A protein surface that mixes greasy side chains with charges and exposed backbone poses a double problem: a binder has to cover the hydrophobic parts without burying polar groups that have no partner. The site considered here, on a recombinase family protein from Gammaproteobacteria, spreads such a mixture over helix, strand and loop. The binder was a nanobody.

Target sequence: MNTRIYLRASTKDQDAERALVELNALNNSLELGKPIIYVEHYSGTKLERPELNKLLEEANQGDVLLVESVDRLSRLTQHDFNELKRRIQEKGLRLIVADLPTTHHLIQ

Starting nanobody: QLQLVESGGGLVQAGGSMRLSCAASRNAEFYLAGWHRQAPGKQRELVAKILVTVTFYADSVKGRFTISRDNTKNTVYLQMNSLKVEDTAVYYCAALDVDNGQTYWGQGTQVTVSS

Backbone model:
């Protein structure tokens, strides 16, 4: 089992730094081992997510996907998020969202 | 506990190039590292940072400076080209220790650009 942290980074914003510290702390508290970290460089108009796609291609069934919030996975619509969630489930990933504590028990 | 040591500074003529190095005291994963600088009488400012694979630059150095890292050497670099007198400052390396959330700083290295 590998844990995979997905971050989005905008220009000089410190949001990605805060997310990295928070997600690493959560990873440690859940005893998930050393994470593999993916950083998506966000531009306001970019719809493609090559780092997320790379994560999904590299992941194995039973791996953990760890993100700060739902909107880090999708900025578009509830429909696009539901489709992404379906892809994650079909790949057999366990999704943990830092802002949604109910997801923190999926591993335990 | 993480110690950072800068090197490579010194005196250079305007238009010249210089490469700064920042070595970590132990095997460190440089997920987030960067370079800051402080000119006399000014506040310390971000010059460049690297977050895993993504780089960020101050507008004043874009196209002239390049941040990179070599994890096999536990080292972060700042390549500075087309140097200007206004680049004169003490340059500091900074890195985040993700395990404790603390940012560590080097002692600084002086860069002086003469006209």
């Amino acid at each position: 089992m590998n844990t995979r942290i997905y971050l989005r980074a905008s220009t000089k914003d410190q949001d990605a730094e805060r997310a990295l510290v928070e997600l690493n702390a959560l990873n440690n508290s859940l005893e998930l081992g050393k994470p593999i970290i993916y950083v998506e460089h966000y531009s306001g108009t970019k719809l493609e997510r090559p780092e997320l796609n790379k994560l999904l291609e590299e992941a194995n069934q039973g791996d953990v996907l760890l993100v700060e919030s739902v909107d880090r996975l999708s900025r578009l619509t509830q429909h696009d998020f539901n489709e992404l969630k379906r892809r994650i489930q079909e790949k057999g990933l366990r999704l943990i969202v830092a802002d949604l504590p109910t997801t923190h028990h999926l591993i335990q | 506990q993480l110690q950072l040591v800068e090197s490579g500074g010194g005196l250079v003529q305007a238009g010249g190039s210089m490469r700064l190095s920042c070595a970590a005291s132990r095997n460190a994963e440089f997920y987030l590292a960067g370079w800051h600088r402080q000119a006399p009488g000014k506040q310390r400012e971000l010059v460049a940072k690297i977050l895993v694979t993504v780089t960020f630059y101050a507008d004043s150095v874009k196209g002239r400076f390049t941040i990179s890292r070599d994890n096999t050497k536990n080292t972060v670099y700042l390549q500075m080209n087309s140097l200007k007198v206004e680049d004169t400052a003490v340059y500091y390396c900074a890195a985040l220790d993700v395990d404790n959330g603390q940012t560590y700083w080097g002692q600084g290295t002086q860069v002086t650009v003469s006209s």

At the start, the nanobody's CDR1 lay against target Glu17, Lys34 and Ile37. CDR2 reached from the target's loop at Ser10 and Thr11 to its strand bearing Ile37, Val39 and His41, while CDR3 met the target helix at Leu20, Val21 and Asn24. Numbering is sequential along each chain, with no antibody scheme applied.

All structures and outcomes below were computed, so they are plausible predictions that no experiment has checked.

## Variant 1: position 32

Changing Leu32 to Ala in CDR1 raised predicted affinity, and this variant became the running best. Alanine still rested against target Glu17, and the neighbouring binder Tyr31 gained contact with target Leu20. Trimming a greasy side chain beside a charge may have let the loop settle better.

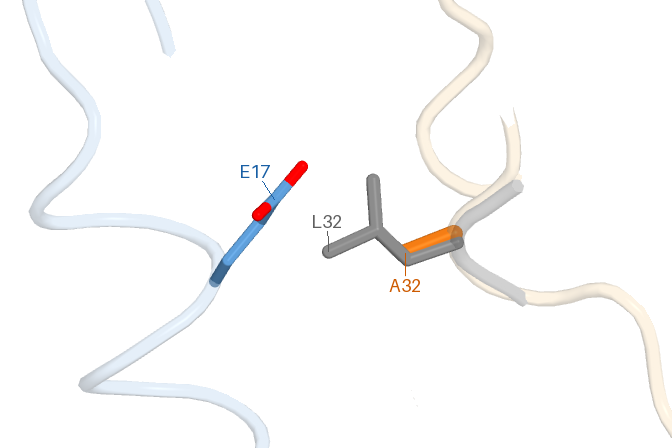
Leu32 to Ala beside target Glu17, with the old side chain gray, the new one orange and the target blue. Only one of the repeated predictions is pictured each time, with dashes for its possible hydrogen bonds; the text counts only contacts that most of the models share.

## Variant 2: positions 98 and 99

With Val98 to Asp and Asp99 to Glu, predicted affinity was far lower. In CDR3, Val98 had covered target Leu20, while its backbone and Asp99 hydrogen-bonded to target Asn24. The variant could not be placed reliably, perhaps because a carboxylate is a poor partner for leucine.

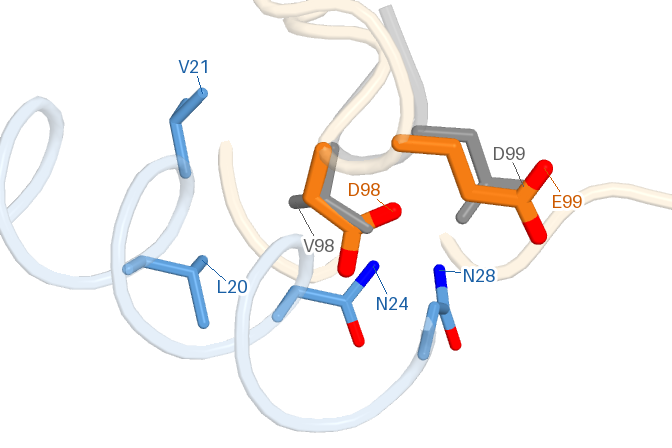
Val98 to Asp and Asp99 to Glu, with target Leu20, Val21, Asn24 and Asn28.

## Variant 3: positions 56 and 96

Phe56 to Val and Leu96 to Thr together lowered predicted affinity. Valine kept the ring's contact with target Thr11 but lost Ser10, and threonine only grazed target Val21, where leucine had packed. The backbone hydrogen bond from binder Val98 to target Asn24 also went. Both mutations removed hydrophobic surface, so either could be responsible.

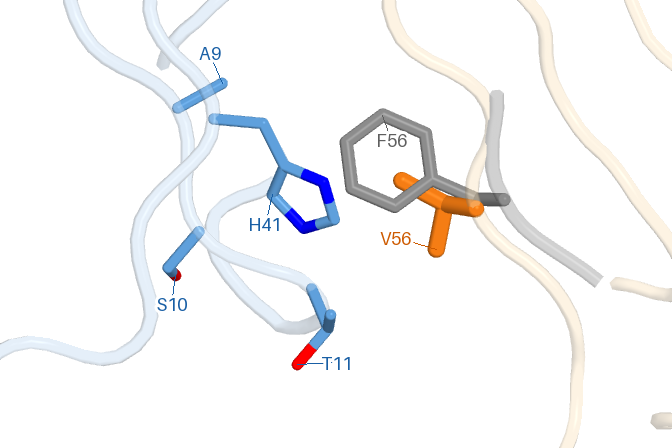
Phe56 to Val, with target Ala9, Ser10, Thr11 and His41.

## Variant 4: positions 28 and 54

Ala28 to Ile with Val54 to Ala gave higher predicted affinity, and both were kept. Position 28 had no lasting target contact either way, while Ala54 held target Val39 and released His41. Elsewhere, binder Lys49 gained hydrogen bonds to the backbone of target Ser10 and Asp13, binder Leu46 met target Thr11, and CDR1 lost packing. The nanobody seems to have leaned toward the target's loop.

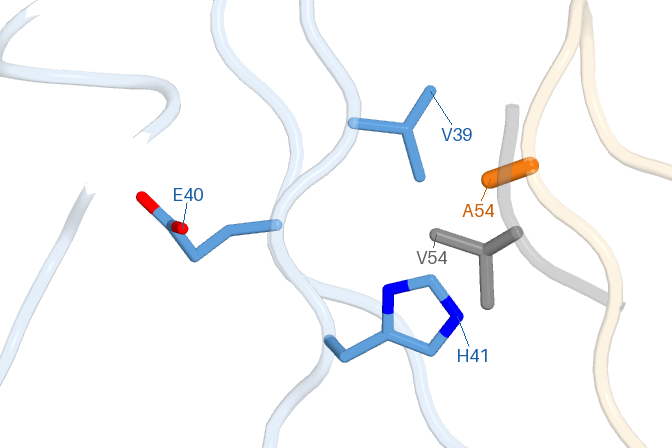
Val54 to Ala, with target Val39, Glu40 and His41.

## Variant 5: position 98

On its own, Val98 to Asp left predicted affinity far below that of the running best. Valine had lain against target Leu20 and Asn24, and without it no dependable binding arrangement emerged. Aspartate alone was enough to do this, probably because stripping water from a charge beside leucine is costly.

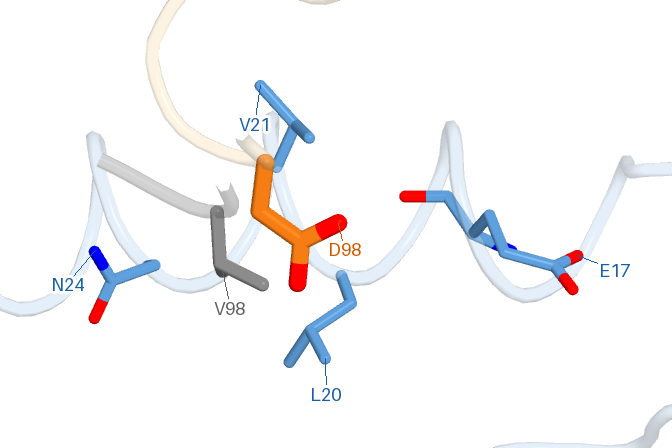
Val98 to Asp laid onto the earlier design's pose, with target Glu17, Leu20, Val21 and Asn24.

## Variant 6: position 54

Mutating Ala54 to His lowered predicted affinity sharply. Histidine kept target Val39, hydrogen-bonded to its backbone and reached His41, and some CDR1 contacts returned. However, binder Lys49 and Leu46 lost their hold on the target's loop. Bulk here apparently bought local contacts at the expense of more valuable ones.

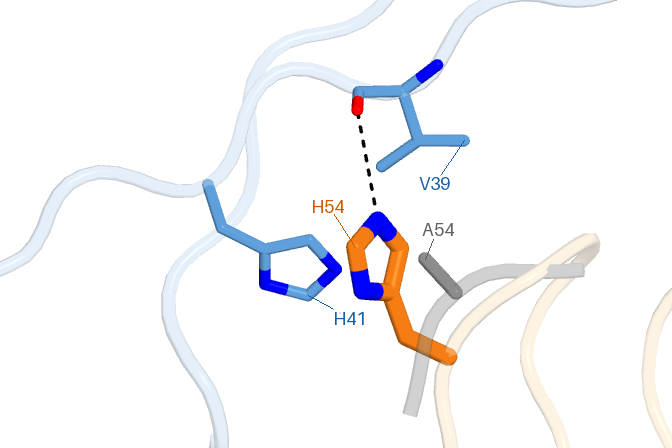
Ala54 to His, with target Val39 and His41.

## Variant 7: positions 29, 53 and 96

Glu29 to Pro, Thr53 to His and Leu96 to Lys produced a new running best with higher predicted affinity. Positions 29 and 53 had no steady target partner before or after. Lysine, like leucine, lay against target Glu17 and Val21, where a hydrocarbon stem with a positive tip plausibly suits both neighbours. This variant alone could not apportion the credit.

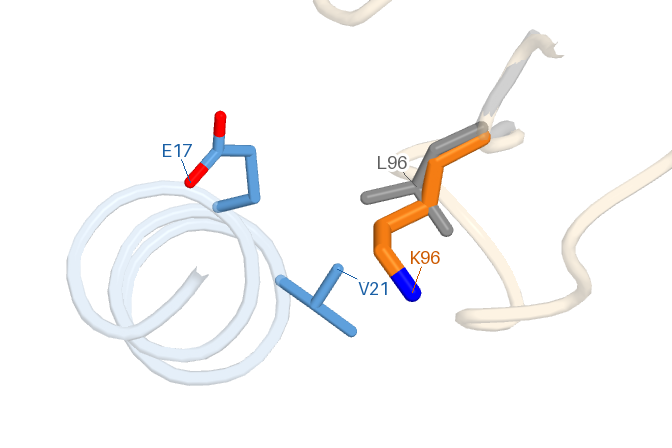
Leu96 to Lys, with target Glu17 and Val21.

## Variant 8: positions 56 and 96

After Phe56 to Tyr and Lys96 to Ser, predicted affinity was much lower. Phe56 had been nestled among target Ala9, Ser10, Thr11, Val39 and His41, and Lys96 had spanned target Glu17 and Val21. No trustworthy complex was obtained. The added hydroxyl may have crowded the ring's niche, or serine may have been too short to reach the helix.

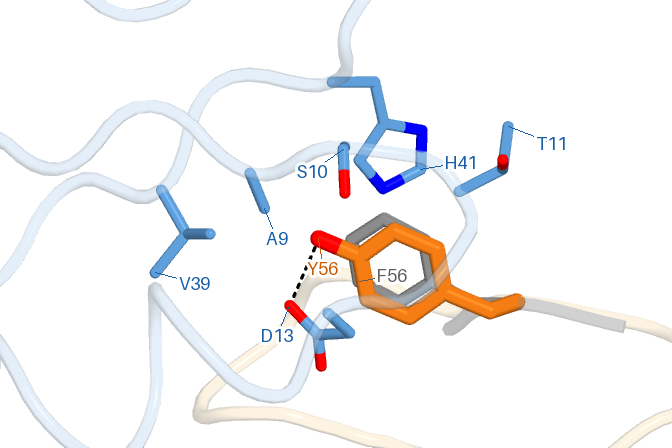
Phe56 to Tyr, with target Ala9, Ser10, Thr11, Val39 and His41.

## Variant 9: position 57

Tyr57 to Val left predicted affinity essentially unchanged and was not carried forward. Either side chain merely brushed target Thr11, which suggests that this CDR2 ring contributed little to the interface.

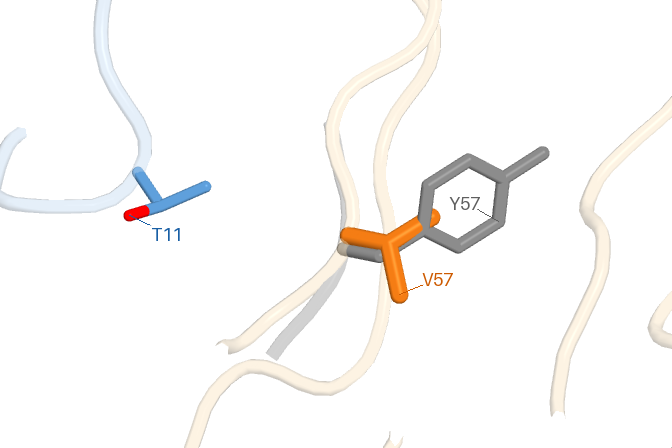
Tyr57 to Val, with target Thr11.

## Variant 10: positions 31 and 56

Pairing Tyr31 to Gly with Phe56 to Trp made predicted affinity far lower. Glycine gave up only a faint contact with target Lys34, though it may have loosened CDR1. Tryptophan hydrogen-bonded to the backbone of target Ser10 but lost Val39, and binder Lys49 lost its loop hydrogen bonds and its packing against target Glu17. The larger ring may have displaced it.

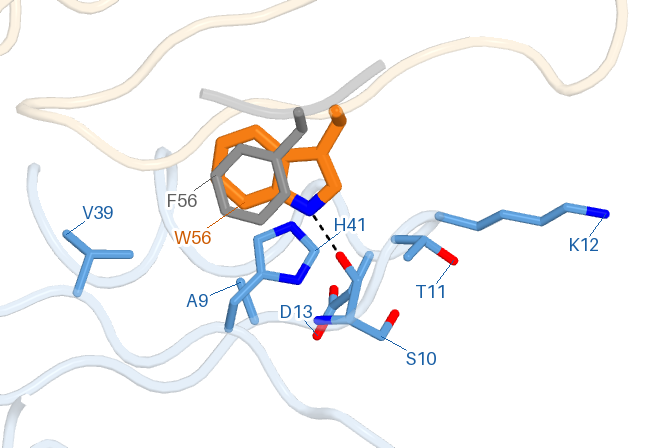
Phe56 to Trp, with target Ala9 through Asp13, Val39 and His41.

## Variant 11: positions 98 and 101

Val98 to Met and Gly101 to Tyr brought a large drop in predicted affinity. Methionine covered target Val21 as well as Leu20, and tyrosine reached target Arg18 and Val21, which glycine had hardly approached. Meanwhile binder Lys96 lost target Val21, and binder Asp99 lost its hydrogen bond to target Asn24. The new bulk seems to have competed with existing contacts.

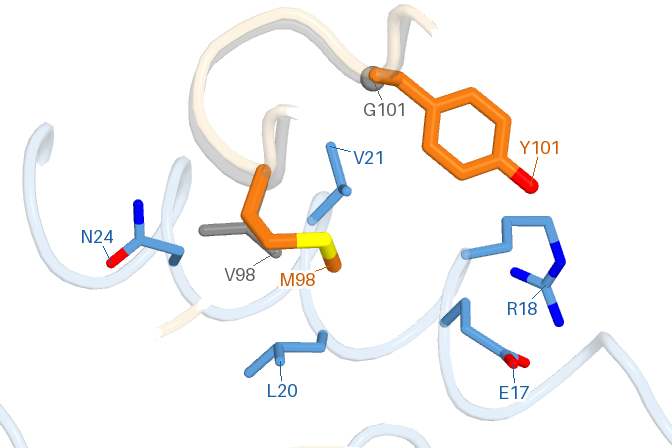
Val98 to Met and Gly101 to Tyr, with target Arg18, Leu20, Val21 and Asn24.

## Variant 12: position 98

With Val98 to Tyr, predicted affinity was lower. The ring retained target Leu20, added Ile37 and Asn24, and the residue hydrogen-bonded to Asn24, but binder Lys96 slipped off target Val21. As in the previous variant, enlarging position 98 may have disturbed the fit of CDR3 along the helix.

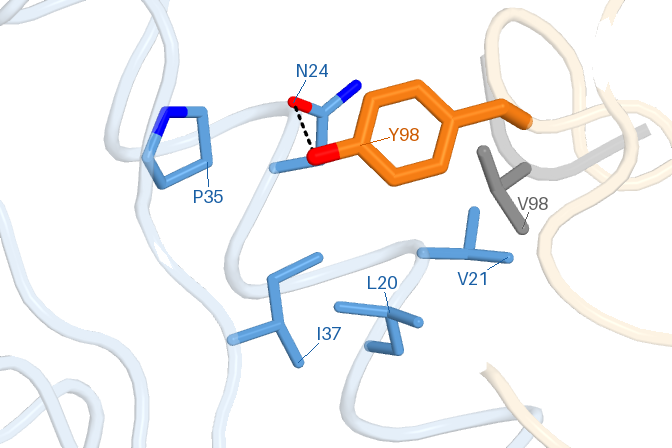
Val98 to Tyr, with target Leu20, Val21, Asn24 and Ile37.

## Variant 13: positions 52, 53 and 99

The combination of Val52 to Tyr, His53 to Val and Asp99 to Thr lowered predicted affinity. Val52 had bridged target Ile37 and Val39, whereas tyrosine touched only Ile37. Thr99 lacked aspartate's hydrogen bond to target Asn24, and position 53 still had no regular partner. Any of the mutations could have contributed.

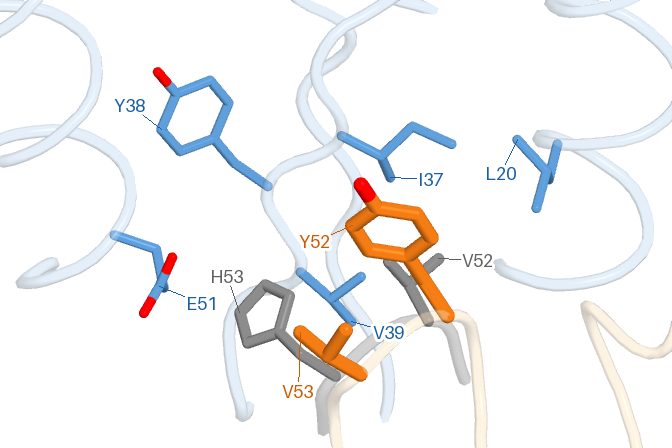
Val52 to Tyr and His53 to Val, with target Ile37, Tyr38 and Val39.

## Variant 14: positions 51, 96 and 98

Leu51 to Ile, Lys96 to Glu and Val98 to Ile gave lower predicted affinity than the running best. Ile51 lost target Ala16, while Ile98 added target Asn24 to Leu20. Glu96 kept target Val21 but left Glu17, as might be expected of like charges, although the effects cannot be separated.

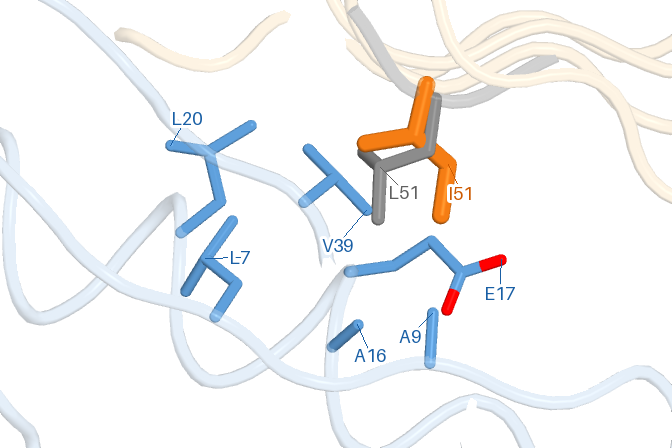
Leu51 to Ile, with target Ala16, Glu17 and Val39.

## Variant 15: positions 32, 53 and 96

When Ala32 to Gly, His53 to Asn and Lys96 to Leu were combined, predicted affinity fell steeply. Glycine lost a glancing touch on target Glu17, position 53 remained free, and leucine met target Glu17 and Val21 as lysine had. These contacts do not explain so large a fall, though lost charge and a floppier CDR1 are candidates.

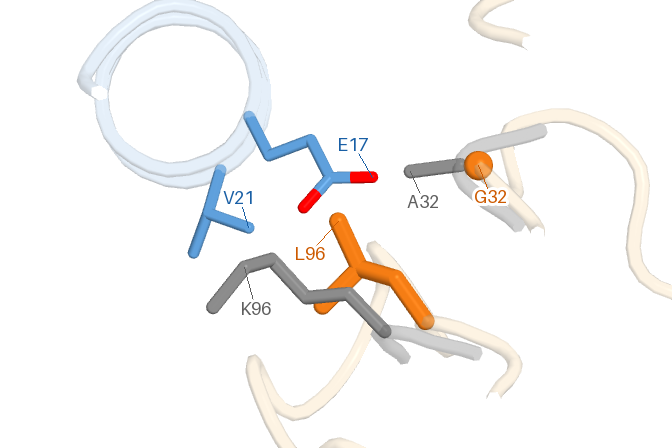
Lys96 to Leu and Ala32 to Gly, with target Glu17 and Val21.

## Variant 16: position 51

The single mutation Leu51 to Gln made predicted affinity far lower. Leucine had sat between the target's helix and strand, touching Ala16, Glu17 and Val39, and the variant found no convincing position on the target. Glutamine is similar in size, so its polar amide was the likely problem in this largely hydrophobic spot.

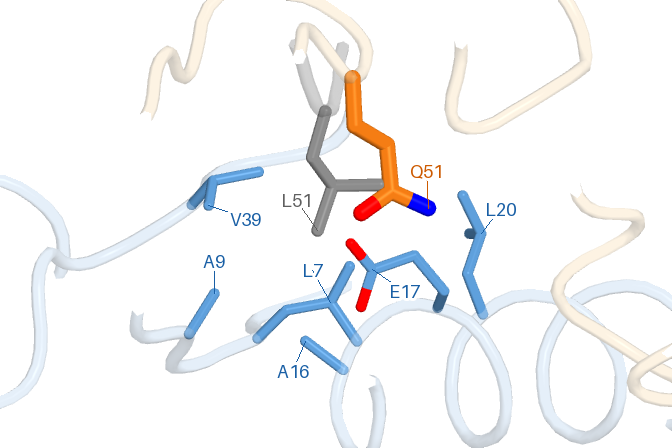
Leu51 to Gln laid onto the earlier design's pose, with target Ala16, Glu17 and Val39.

## Variant 17: positions 49, 52 and 97

Lys49 to Tyr, Val52 to Tyr and Asp97 to Val resulted in much lower predicted affinity. Lys49 had formed a salt bridge with target Glu17 alongside its hydrogen bonds to the loop, a job that neutral tyrosine cannot reproduce. The nanobody moved to a different pose, with Tyr49 on target Glu22 and Ala25, and Tyr52 on target Leu26, Ser29 and His104. Position 97 lost its light touch on target Val21.

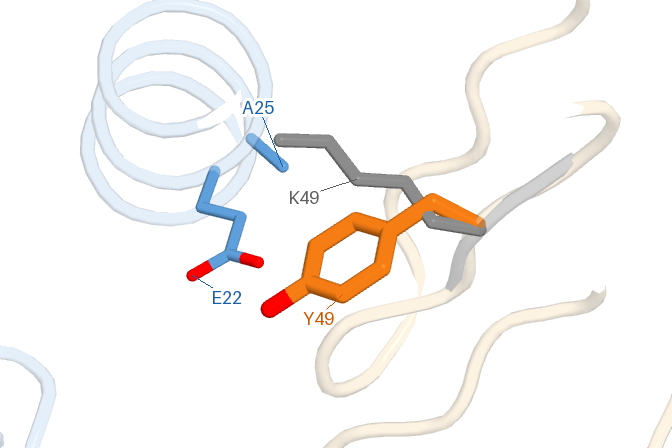
Lys49 to Tyr, with the old binder laid onto the new pose beside target Glu22 and Ala25.

## Variant 18: positions 56, 96 and 99

With Phe56 to Tyr, Lys96 to Leu and Asp99 to Glu, predicted affinity was far lower. Tyrosine hydrogen-bonded to target His41 but lost the rest of the ring's niche, and binder Lys49 let go of the target's loop. Leu96 preserved the helix contacts and Glu99 hydrogen-bonded to target Asn24 and Asn28, so the visible losses centred on CDR2.

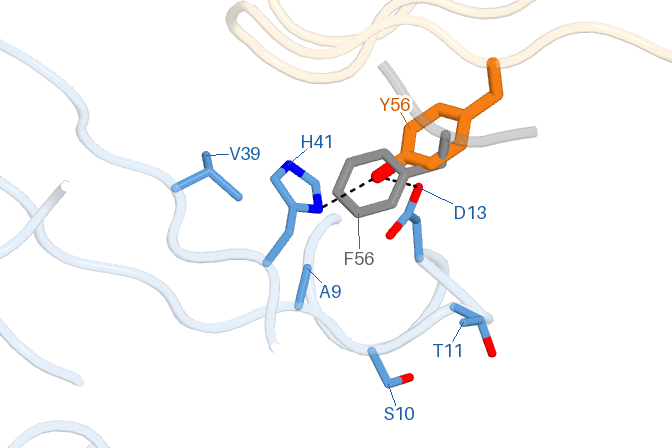
Phe56 to Tyr, with target Ala9, Ser10, Thr11, Asp13, Val39 and His41.

## Variant 19: position 53

Reverting His53 to Thr lowered predicted affinity. Neither residue touched the target consistently, and binder Lys49 and Ala54 even gained contacts, with target Thr11 and His41 respectively. Histidine was therefore favored for a reason the contacts do not reveal, possibly an effect on the shape of CDR2.

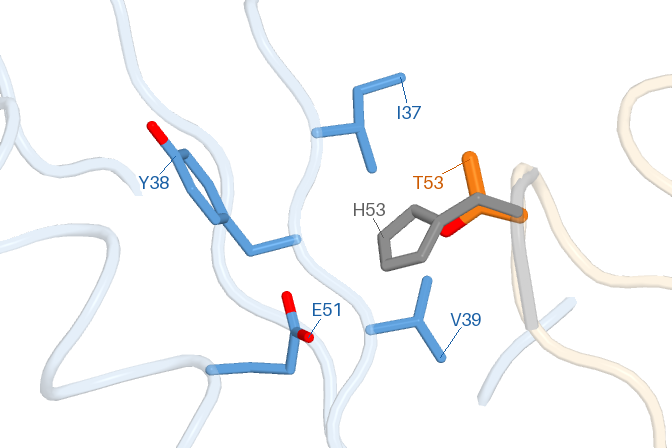
His53 to Thr, with target Ile37, Tyr38, Val39 and Glu51.

## What this target wants

The best design overall was variant 7, with far higher predicted affinity than the start. It carried Ala28 to Ile, Glu29 to Pro, Leu32 to Ala, Thr53 to His, Val54 to Ala and Leu96 to Lys.

Final nanobody: QLQLVESGGGLVQAGGSMRLSCAASRNIPFYAAGWHRQAPGKQRELVAKILVHATFYADSVKGRFTISRDNTKNTVYLQMNSLKVEDTAVYYCAAKDVDNGQTYWGQGTQVTVSS

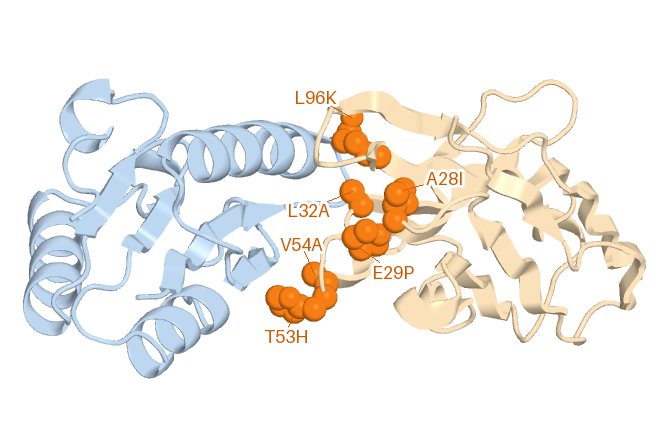
The final complex, with the target pale blue, the binder pale orange and side chains that differ from the start as orange spheres.

The predictions favored an interface built around CDR2, with leucine at 51 between the target's helix and strand, compact valine at 52 on target Ile37 and Val39, and phenylalanine at 56 between loop and strand. Around this hydrophobic core, binder Lys49 paired with the target's loop backbone and Glu17, and the backbone of binder Thr55 hydrogen-bonded to target His41. Alanine was preferred to histidine at 54, and histidine to threonine at 53.

Along the target's helix, the favored CDR3 offered a long, positive side chain at 96 for target Glu17 and Val21, a small hydrophobic one at 98 for target Leu20, and aspartate at 99 for target Asn24.

The predictions argued against a polar amide at 51 and against negative charge or bulk at 98. Every replacement of Phe56 also fared worse, though always alongside other mutations. Extra contacts were no guarantee of higher predicted affinity, especially when they came at the cost of the hydrogen bonds from Lys49 to the target's loop.